# Antibody Recognition of a BrnT Family Toxin

A tyrosine at the very end of the target chain was the most distinctive residue of the site examined on this BrnT family toxin from Pseudomonadota. The binder was an antibody Fv. All structures and effects on binding were computed, and represent plausible estimates rather than measurements.

Target sequence: MNTWDEHKRVLNIQNHQIDFADCETVFDLPMISKEDTRHAYGECRMQSLCLWRGQVVFVVWVERPTGAHLISVRKAEKHEQRYYYANVTY

Starting design: VH: EVQLVQSGAEVKKPGASVKVSCKASGYTFTDNAIHWVRQAPGQGLEWIGGIIPKNGAFYYRRKFQGRVTMTADTSTSTVYMELSSLRSEDTAVYYCARGNRLYGSSGFVLDYWGQGTLVTVSS VL: DVQVTQSPSSLSASVGDRVTITCRSSQSLYYAGLRTTISWYLHKPGKAPQLLIYDVSNRYSGVPDRFSGSGSGTDFTLTISSLQPEDFATYYCLQQLGTLLTFGQGTKVEIK

Folding the sequences together gives this model.
């Protein structure tokens, strides 16, 4: 089950027009991930390209015992979409 | 000529971690992903995830997300899979396998496999 | 989640028999620029799995021509036209959608 900071949810709607509450299935289809190890507080941020609602989205999130904690979700840029499709069949 | 050689069997207690290595030879290490598949006693094959050594990108089955970490060392042509918070259900033979996109295919296959590594988790 | 169901879970057969194993996927072949494909693997105790069929119907190099694959949509079949002694093993279909891989439960082929 996904969790989030409500403040971050409001900002994500404002900045990216995506509500975290609508993203329950964002991790269900093929995804490509990298870890951002620069996070200061013991939890590493994950950066994932995911296929959601027929489009590629870029997701920043943290894995927690309760599930994925969403930090941001936005549409992928064209170069990120090309990277996604080049790597999901690799 | 292609070979994947894995580290030896491990015996672990519940709550511990295990790190299995997979050394590749006979091809350009950065050209292909490495996948991990396990088989628990009396069970079928279960895909765990994969890693792309060229860029360090990875993909884990959701069941293992948060407990598995895959890394690649291009200087030794070796992939590692670490599974943490071990339980008895994690007792299995763990295989690494090369992902390869065969000519004319629309996806990839697991064409070469390591010999398997038995991990036993017991109290 | 994608579900992959094999049938039967086990079967008994004699050398020379025709064997048919089916694999049913919960997801269609094409989605958002990604194509689902099916491959088949053979697994014997104490050995690593071996690739038999890829991309639904293509025989992997060195695989005998008694092995064939077919199917479309959500239903796929592995056929062994004349079972040989070395063919007694467990067979797995593998559904691939991009980097998401799902094995069927396996079909154990035993000597009658």
């Amino acid at each position: 089950m996904n969790t989030w900071d409500e403040h971050k949810r409001v900002l994500n709607i404002q900045n990216h027009q995506i509500d975290f509450a609508d993203c329950e299935t964002v991790f269900d289809l093929p995804m490509i991930s990298k870890e951002d190890t620069r996070h200061a507080y013991g939890e590493c941020r994950m950066q994932s390209l995911c296929l959601w609602r027929g489009q590629v989205v870029f997701v920043v999130w943290v894995e927690r015992p309760t599930g994925a904690h969403l930090i941001s979700v936005r549409k992928a840029e064209k170069h990120e979409q090309r990277y996604y499709y080049a790597n999901v069949t690799y | 000529e292609v070979q994947l050689v894995q580290s030896g069997a491990e015996v672990k207690k519940p709550g511990a971690s295990v790190k299995v290595s997979c050394k590749a030879s006979g091809y350009t290490f950065t050209d292909n992903a490495i996948h991990w598949v396990r088989q628990a006693p009396g069970q079928g094959l279960e895909w765990i995830g994969g890693i792309i050594p060229k860029n360090g990108a990875f993909y884990y089955r959701r069941k293992f997300q948060g407990r598995v970490t895959m890394t690649a060392d291009t200087s030794t042509s070796t992939v590692y899979m670490e599974l943490s918070s071990l339980r008895s259900e994690d007792t299995a033979v763990y295989y690494c396998a090369r992902g390869n996109r065969l000519y004319g295919s629309s996806g990839f296959v697991l064409d070469y496999w390591g010999q398997g590594t038995l991990v036993t988790v017991s109290s | 989640d994608v579900q992959v169901t094999q049938s039967p879970s086990s079967l008994s057969a004699s050398v020379g028999d025709r064997v048919t194993i089916t694999c049913r996927s919960s997801q269609s072949l094409y989605y958002a620029g990604l194509r689902t494909t099916i491959s088949w693997y053979l697994h014997k105790p104490g050995k690593a799995p071996q690739l038999l069929i890829y991309d639904v119907s293509n025989r992997y190099s060195g695989v005998p021509d008694r092995f064939s694959g077919s199917g479309s949509g959500t239903d796929f079949t592995l056929t062994i036209s004349s079972l040989q002694p070395e063919d007694f093993a467990t067979y797995y279909c593998l559904q691939q959608l991009g980097t998401l891989l799902t094995f069927g439960q396996g079909t154990k082929v035993e000597i009658k």

Numbering is sequential along each chain, and binder residues are marked heavy or light. Initially, heavy CDR-H2 met the target strand around Ser33 and the helix bearing Tyr83, heavy CDR-H3 reached the target's terminal Thr89 and Tyr90, and the light chain surrounded target Pro30.

## Design 1

Lysine was introduced in place of light Arg35, which had no stable target contact. Relative to the starting design, this gave an equivalent predicted binder and was not retained. Lysine also made no lasting contact, which probably explained the tie.

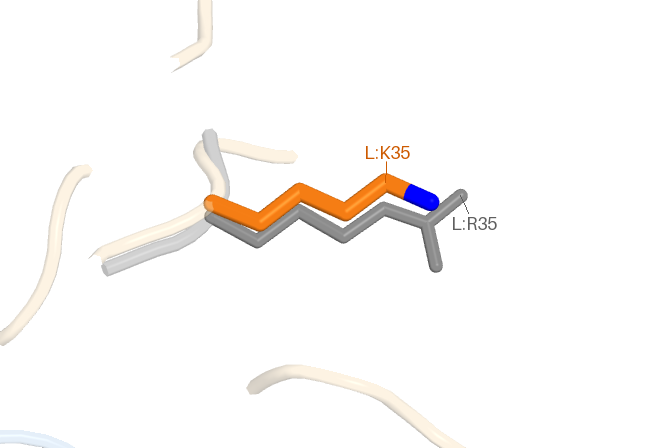
Lysine (orange) in place of light Arg35 (gray), with no target residue (blue in close-ups) near enough to draw. The close-ups each come from a single predicted structure, whose polar contacts are dashed; the text goes by what most predictions agree on, which may be fewer bonds.

## Design 2

Isoleucine stood in place of light Gly33, which grazed target Tyr85. This binder was expected to bind far less avidly than the starting design. It could not be positioned reliably on the target; perhaps CDR-L1 needed the small size or flexibility of glycine.

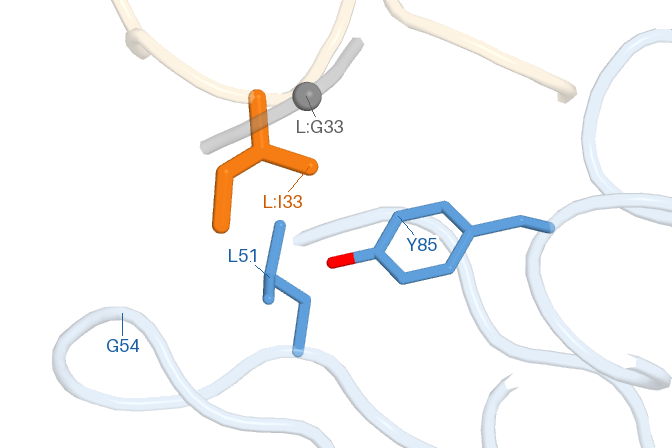
Isoleucine in place of light Gly33, with target Leu51, Gly54 and Tyr85.

## Design 3

Leucine in place of heavy Arg101, which hydrogen-bonded to target Thr89, accompanied arginine in place of light Gly33, beside target Tyr85. The variant was predicted to associate less readily than the starting design. Leucine made no stable contact. The new arginine rested against target Tyr85, but neighbouring light Ala32 lost its contacts with target Leu51 and Tyr85. A disturbed CDR-L1 was plausible, although the two effects were not separated.

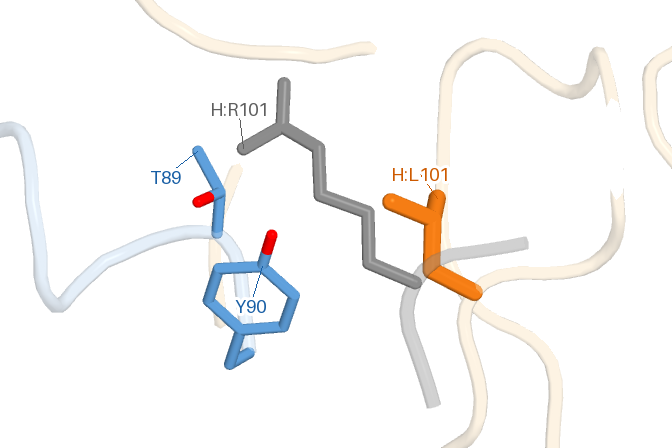
Leucine in place of heavy Arg101, with target Thr89 and Tyr90.

## Design 4

Tryptophan was tried in place of heavy Phe58, which lay against target Ser33, Lys34 and Met46 and shared a backbone hydrogen bond with the serine. The modelled grip was far worse than at the start. Tryptophan preserved all but the target Lys34 contact, suggesting that the larger ring fitted this strand poorly.

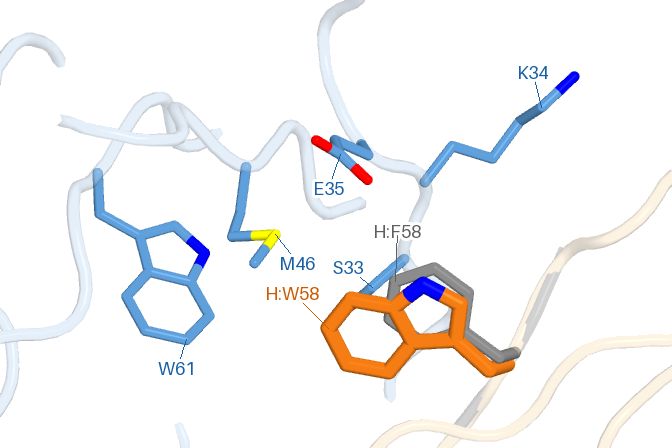
Tryptophan in place of heavy Phe58, with target Ser33, Lys34 and Met46.

## Design 5

Proline went in place of heavy Phe108, which contacted target Thr89 and Tyr90. Prediction made this likely a poorer binder than the starting design. Proline had no stable contact, and heavy Arg101 lost its hydrogen bond to target Thr89, so the hold on the target's tail probably loosened.

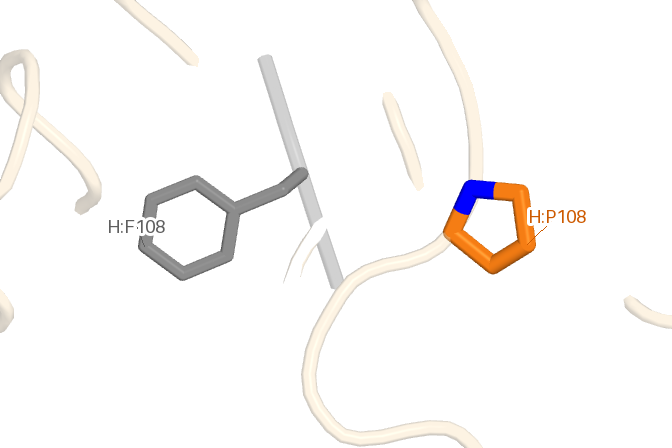
Proline in place of heavy Phe108, with the old binder overlaid on the new pose and no target residue in range.

## Design 6

Aspartate was placed in CDR-H2 in place of heavy Asn55, which hydrogen-bonded to target Tyr83 and Asn87. Relative to the starting design, this made a far better predicted binder, which was carried forward as the best design so far. Aspartate kept the bond to target Tyr83 and formed a salt bridge with target Lys34, packing against both. Heavy Asn32 and Tyr59 also gained hydrogen bonds to target Tyr90. The likely advantage was a charge complementary to the lysine without added bulk.

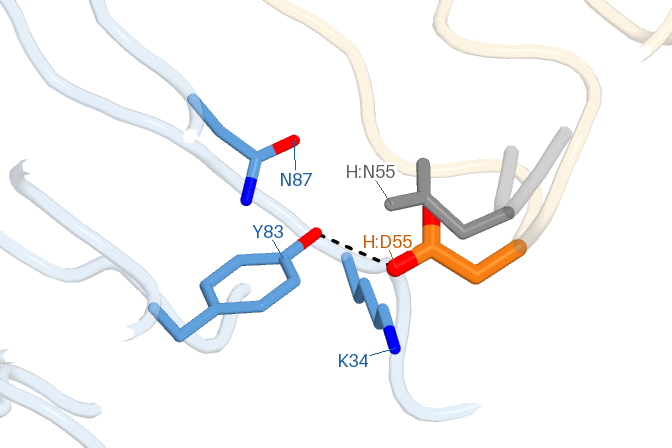
Aspartate in place of heavy Asn55, with target Lys34, Tyr83 and Asn87.

## Design 7

Methionine in place of heavy Ile52, which contacted target Asn87 and Tyr90, joined tyrosine in place of heavy Asp55, the partner of target Lys34 and Tyr83. The binder was expected to bind far less avidly than the best design so far. No reliable arrangement of the complex emerged. Lost charge and crowding were possible causes, but neither substitution could be blamed individually.

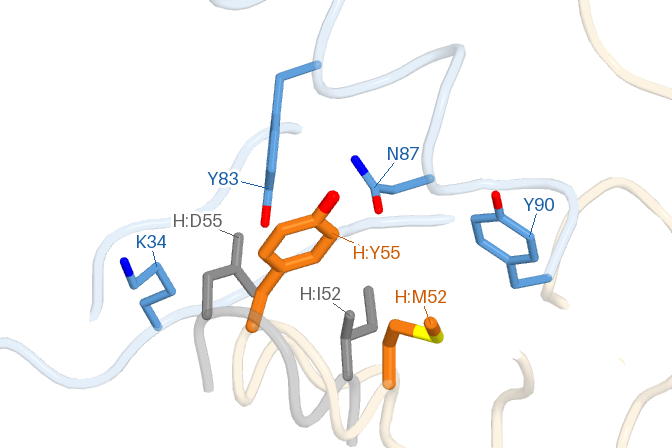
Methionine in place of heavy Ile52 and tyrosine in place of heavy Asp55, with target Lys34, Tyr83, Asn87 and Tyr90.

## Design 8

Leucine was tried alone in place of heavy Arg101, which hydrogen-bonded to target Thr89. The variant was predicted to associate about as readily as the best design so far and was not kept. Leucine only brushed the threonine, so those bonds appeared dispensable. This implicated the light-chain substitution in Design 3, although the backgrounds differed.

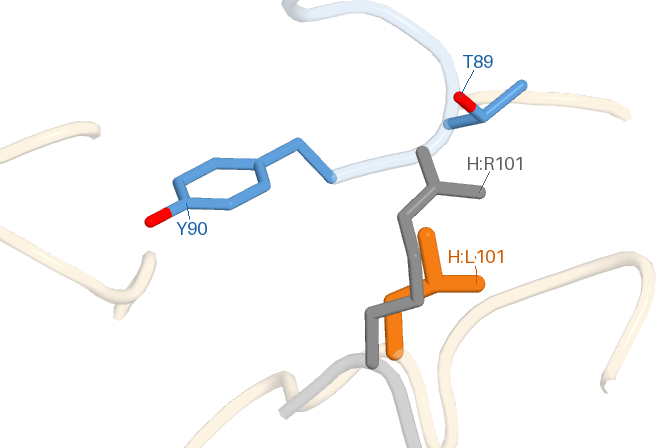
Leucine in place of heavy Arg101, beside target Thr89 and Tyr90.

## Design 9

Serine went in place of heavy Ala57, which touched target Lys34, and alanine in place of light Thr99, which held target Val88 through packing and a backbone hydrogen bond. The computed grip was far worse than that of the best design so far. Alanine preserved both contacts. Serine hydrogen-bonded to target Tyr83, while heavy Asp55 lost its salt bridge. That loss offered a likely explanation, though neither substitution was isolated.

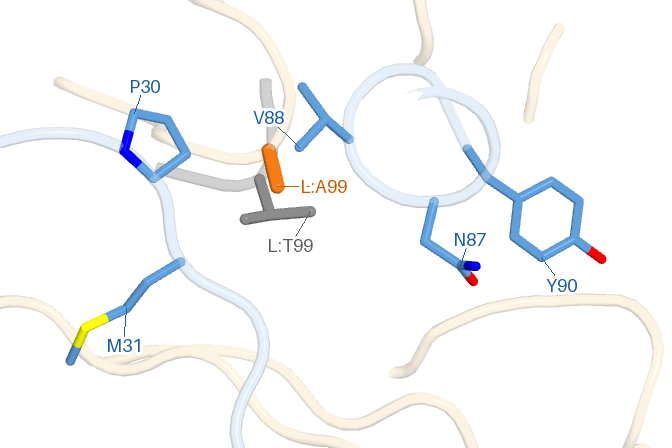
Alanine in place of light Thr99, with target Pro30, Met31 and Val88.

## Design 10

Glycine in place of heavy Ser105, which lacked stable contacts, came with proline in place of heavy Gly107, which grazed target Thr89. The result was predicted to be a better binder than the best design so far, and both substitutions were carried forward. Proline and heavy Arg101 now packed against target Tyr90, which glycine brushed, while heavy Asp31, Asn32 and Ala33 lost their contacts with it. A flexible residue near a rigid one may have shaped CDR-H3 around the terminal tyrosine, but the credit belonged to the pair.

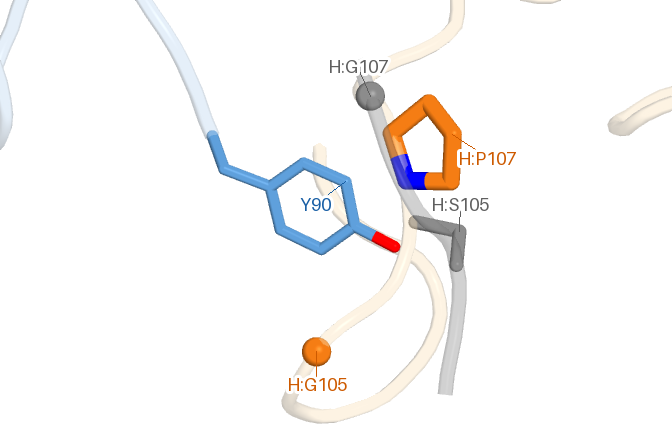
Glycine in place of heavy Ser105 and proline in place of heavy Gly107, with target Tyr90.

## Design 11

Lysine stood in place of light Arg35, by now packed against and hydrogen-bonded to target Tyr90, and phenylalanine in place of light Leu97, which touched target Pro30. Relative to the best design so far, the pair gave an equivalent predicted binder and was not retained. Lysine lost the tyrosine contacts, whereas phenylalanine stayed against the proline. New packing by light Leu34 and Leu100 may have compensated.

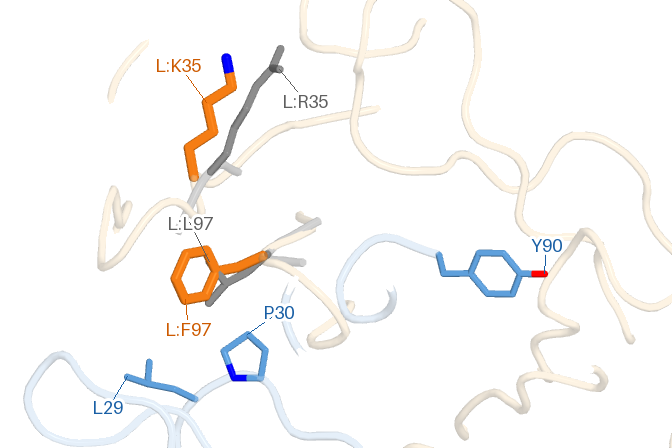
Lysine in place of light Arg35 and phenylalanine in place of light Leu97, with target Leu29, Pro30 and Tyr90.

## Design 12

Threonine was introduced in place of heavy Val109, which had no lasting target contact. The binder was expected to bind about as avidly as the best design so far, which stayed unchanged. Similar in size and equally unengaged, threonine presumably altered little.

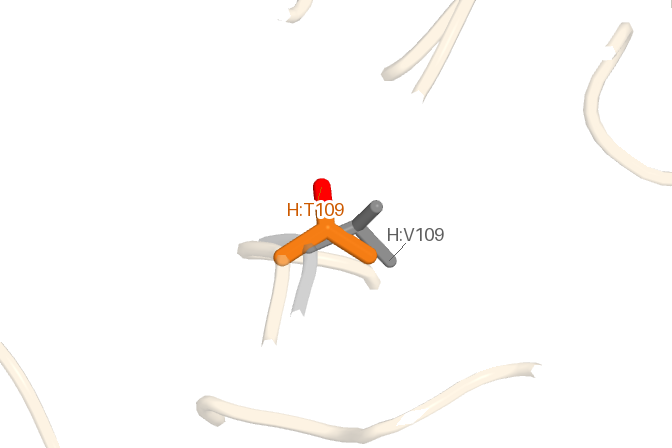
Threonine in place of heavy Val109, with no target residue close enough to draw.

## Design 13

Leucine went in place of light Arg35, a hydrogen-bonding and packing partner of target Tyr90. The variant was modelled as associating less readily than the best design so far. Leucine merely skimmed target Thr89 and Tyr90. Since lysine had been tolerated without stable contacts, positive charge or polarity may have mattered more than the particular hydrogen bond.

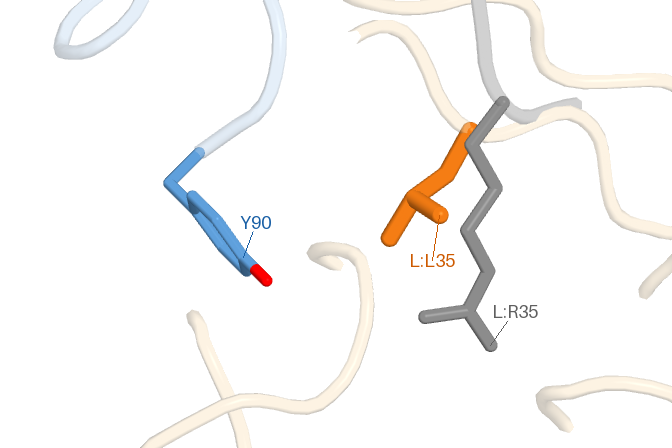
Leucine in place of light Arg35, with target Tyr90.

## Design 14

Tryptophan in place of heavy Asp55, which engaged target Lys34 and Tyr83, accompanied leucine in place of heavy Ser106, which grazed target Tyr90. The predicted grip was far worse than that of the best design so far. Tryptophan contacted target Lys34, Tyr83 and Asn87 but could form no salt bridge, and leucine made no stable contact. The missing charge was a probable cause, though a contribution from leucine could not be excluded.

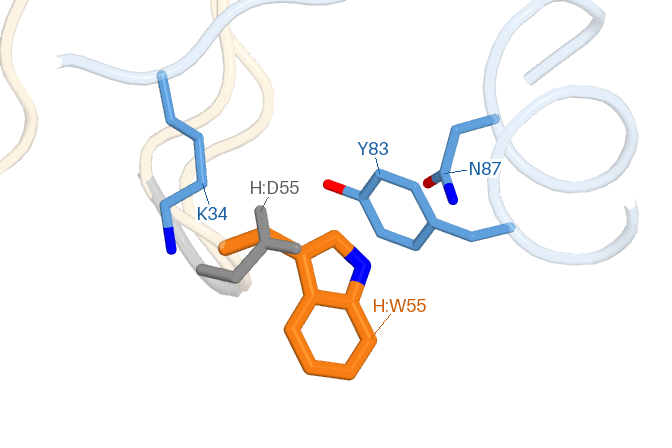
Tryptophan in place of heavy Asp55, with target Lys34, Tyr83 and Asn87.

## Design 15

Tryptophan was tried in place of heavy Arg101, which hydrogen-bonded to the backbone of target Thr89 and Tyr90 and lay against the latter. By prediction, this was likely a poorer binder than the best design so far. Tryptophan packed against both residues without those bonds. Because leucine had been tolerated earlier, bulk or the since-altered CDR-H3 may have explained the difference.

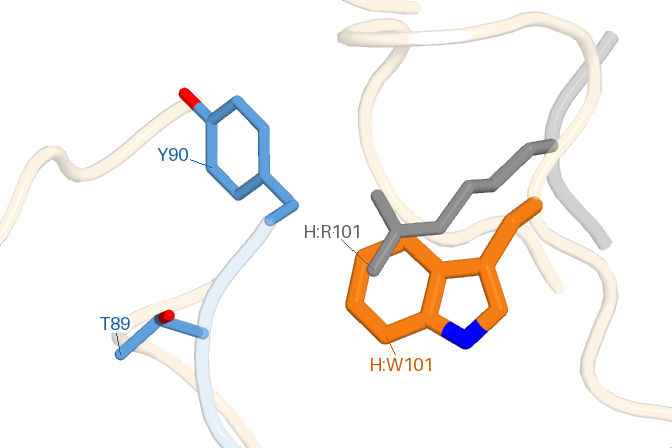
Tryptophan in place of heavy Arg101, with target Thr89 and Tyr90.

## Design 16

Isoleucine stood in place of heavy Ala57, which rested against target Ile32 and Lys34. Relative to the best design so far, this made a far poorer predicted binder. Isoleucine additionally reached target Tyr83 and Asn87, but heavy Asp55 lost its salt bridge, as in Design 9. The extra packing apparently displaced a more valuable interaction.

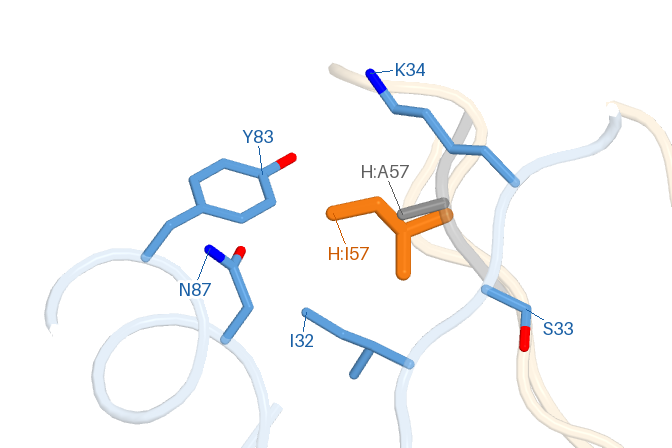
Isoleucine in place of heavy Ala57, with target Ile32, Lys34, Tyr83 and Asn87.

## The final design and the target's preferences

Design 10 was the best overall, with a confidently modelled interface and far better predicted binding than the start. It carried aspartate in place of heavy Asn55, glycine in place of heavy Ser105 and proline in place of heavy Gly107.

Final design: VH: EVQLVQSGAEVKKPGASVKVSCKASGYTFTDNAIHWVRQAPGQGLEWIGGIIPKDGAFYYRRKFQGRVTMTADTSTSTVYMELSSLRSEDTAVYYCARGNRLYGGSPFVLDYWGQGTLVTVSS VL: DVQVTQSPSSLSASVGDRVTITCRSSQSLYYAGLRTTISWYLHKPGKAPQLLIYDVSNRYSGVPDRFSGSGSGTDFTLTISSLQPEDFATYYCLQQLGTLLTFGQGTKVEIK

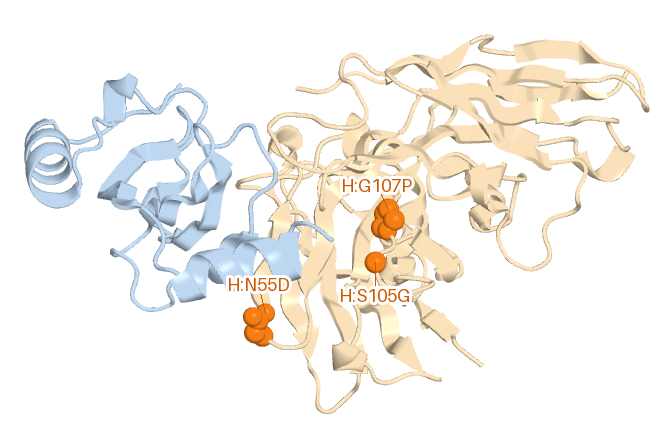
The final complex, with the target pale blue, the binder pale orange and side chains differing from the start as orange spheres.

The predictions chiefly favored a compact, charge-matched CDR-H2: heavy Asp55 paired with target Lys34 and Tyr83, small heavy Ala57 beside it, and heavy Phe58 along the target strand. Around target Tyr90 they favored heavy Gly105 and Pro107 together, with a basic residue at light position 35. Hydrophobic light residues covered target Pro30, where light position 97 appeared to accept leucine or phenylalanine.

The predictions argued against enlarging light Gly33 or heavy Ala57 and Phe58, and against tryptophan at heavy position 101 or proline at heavy position 108. Above all, they favored preserving the salt bridge to target Lys34, since every design that lost it was predicted to bind far worse, even when it gained other contacts.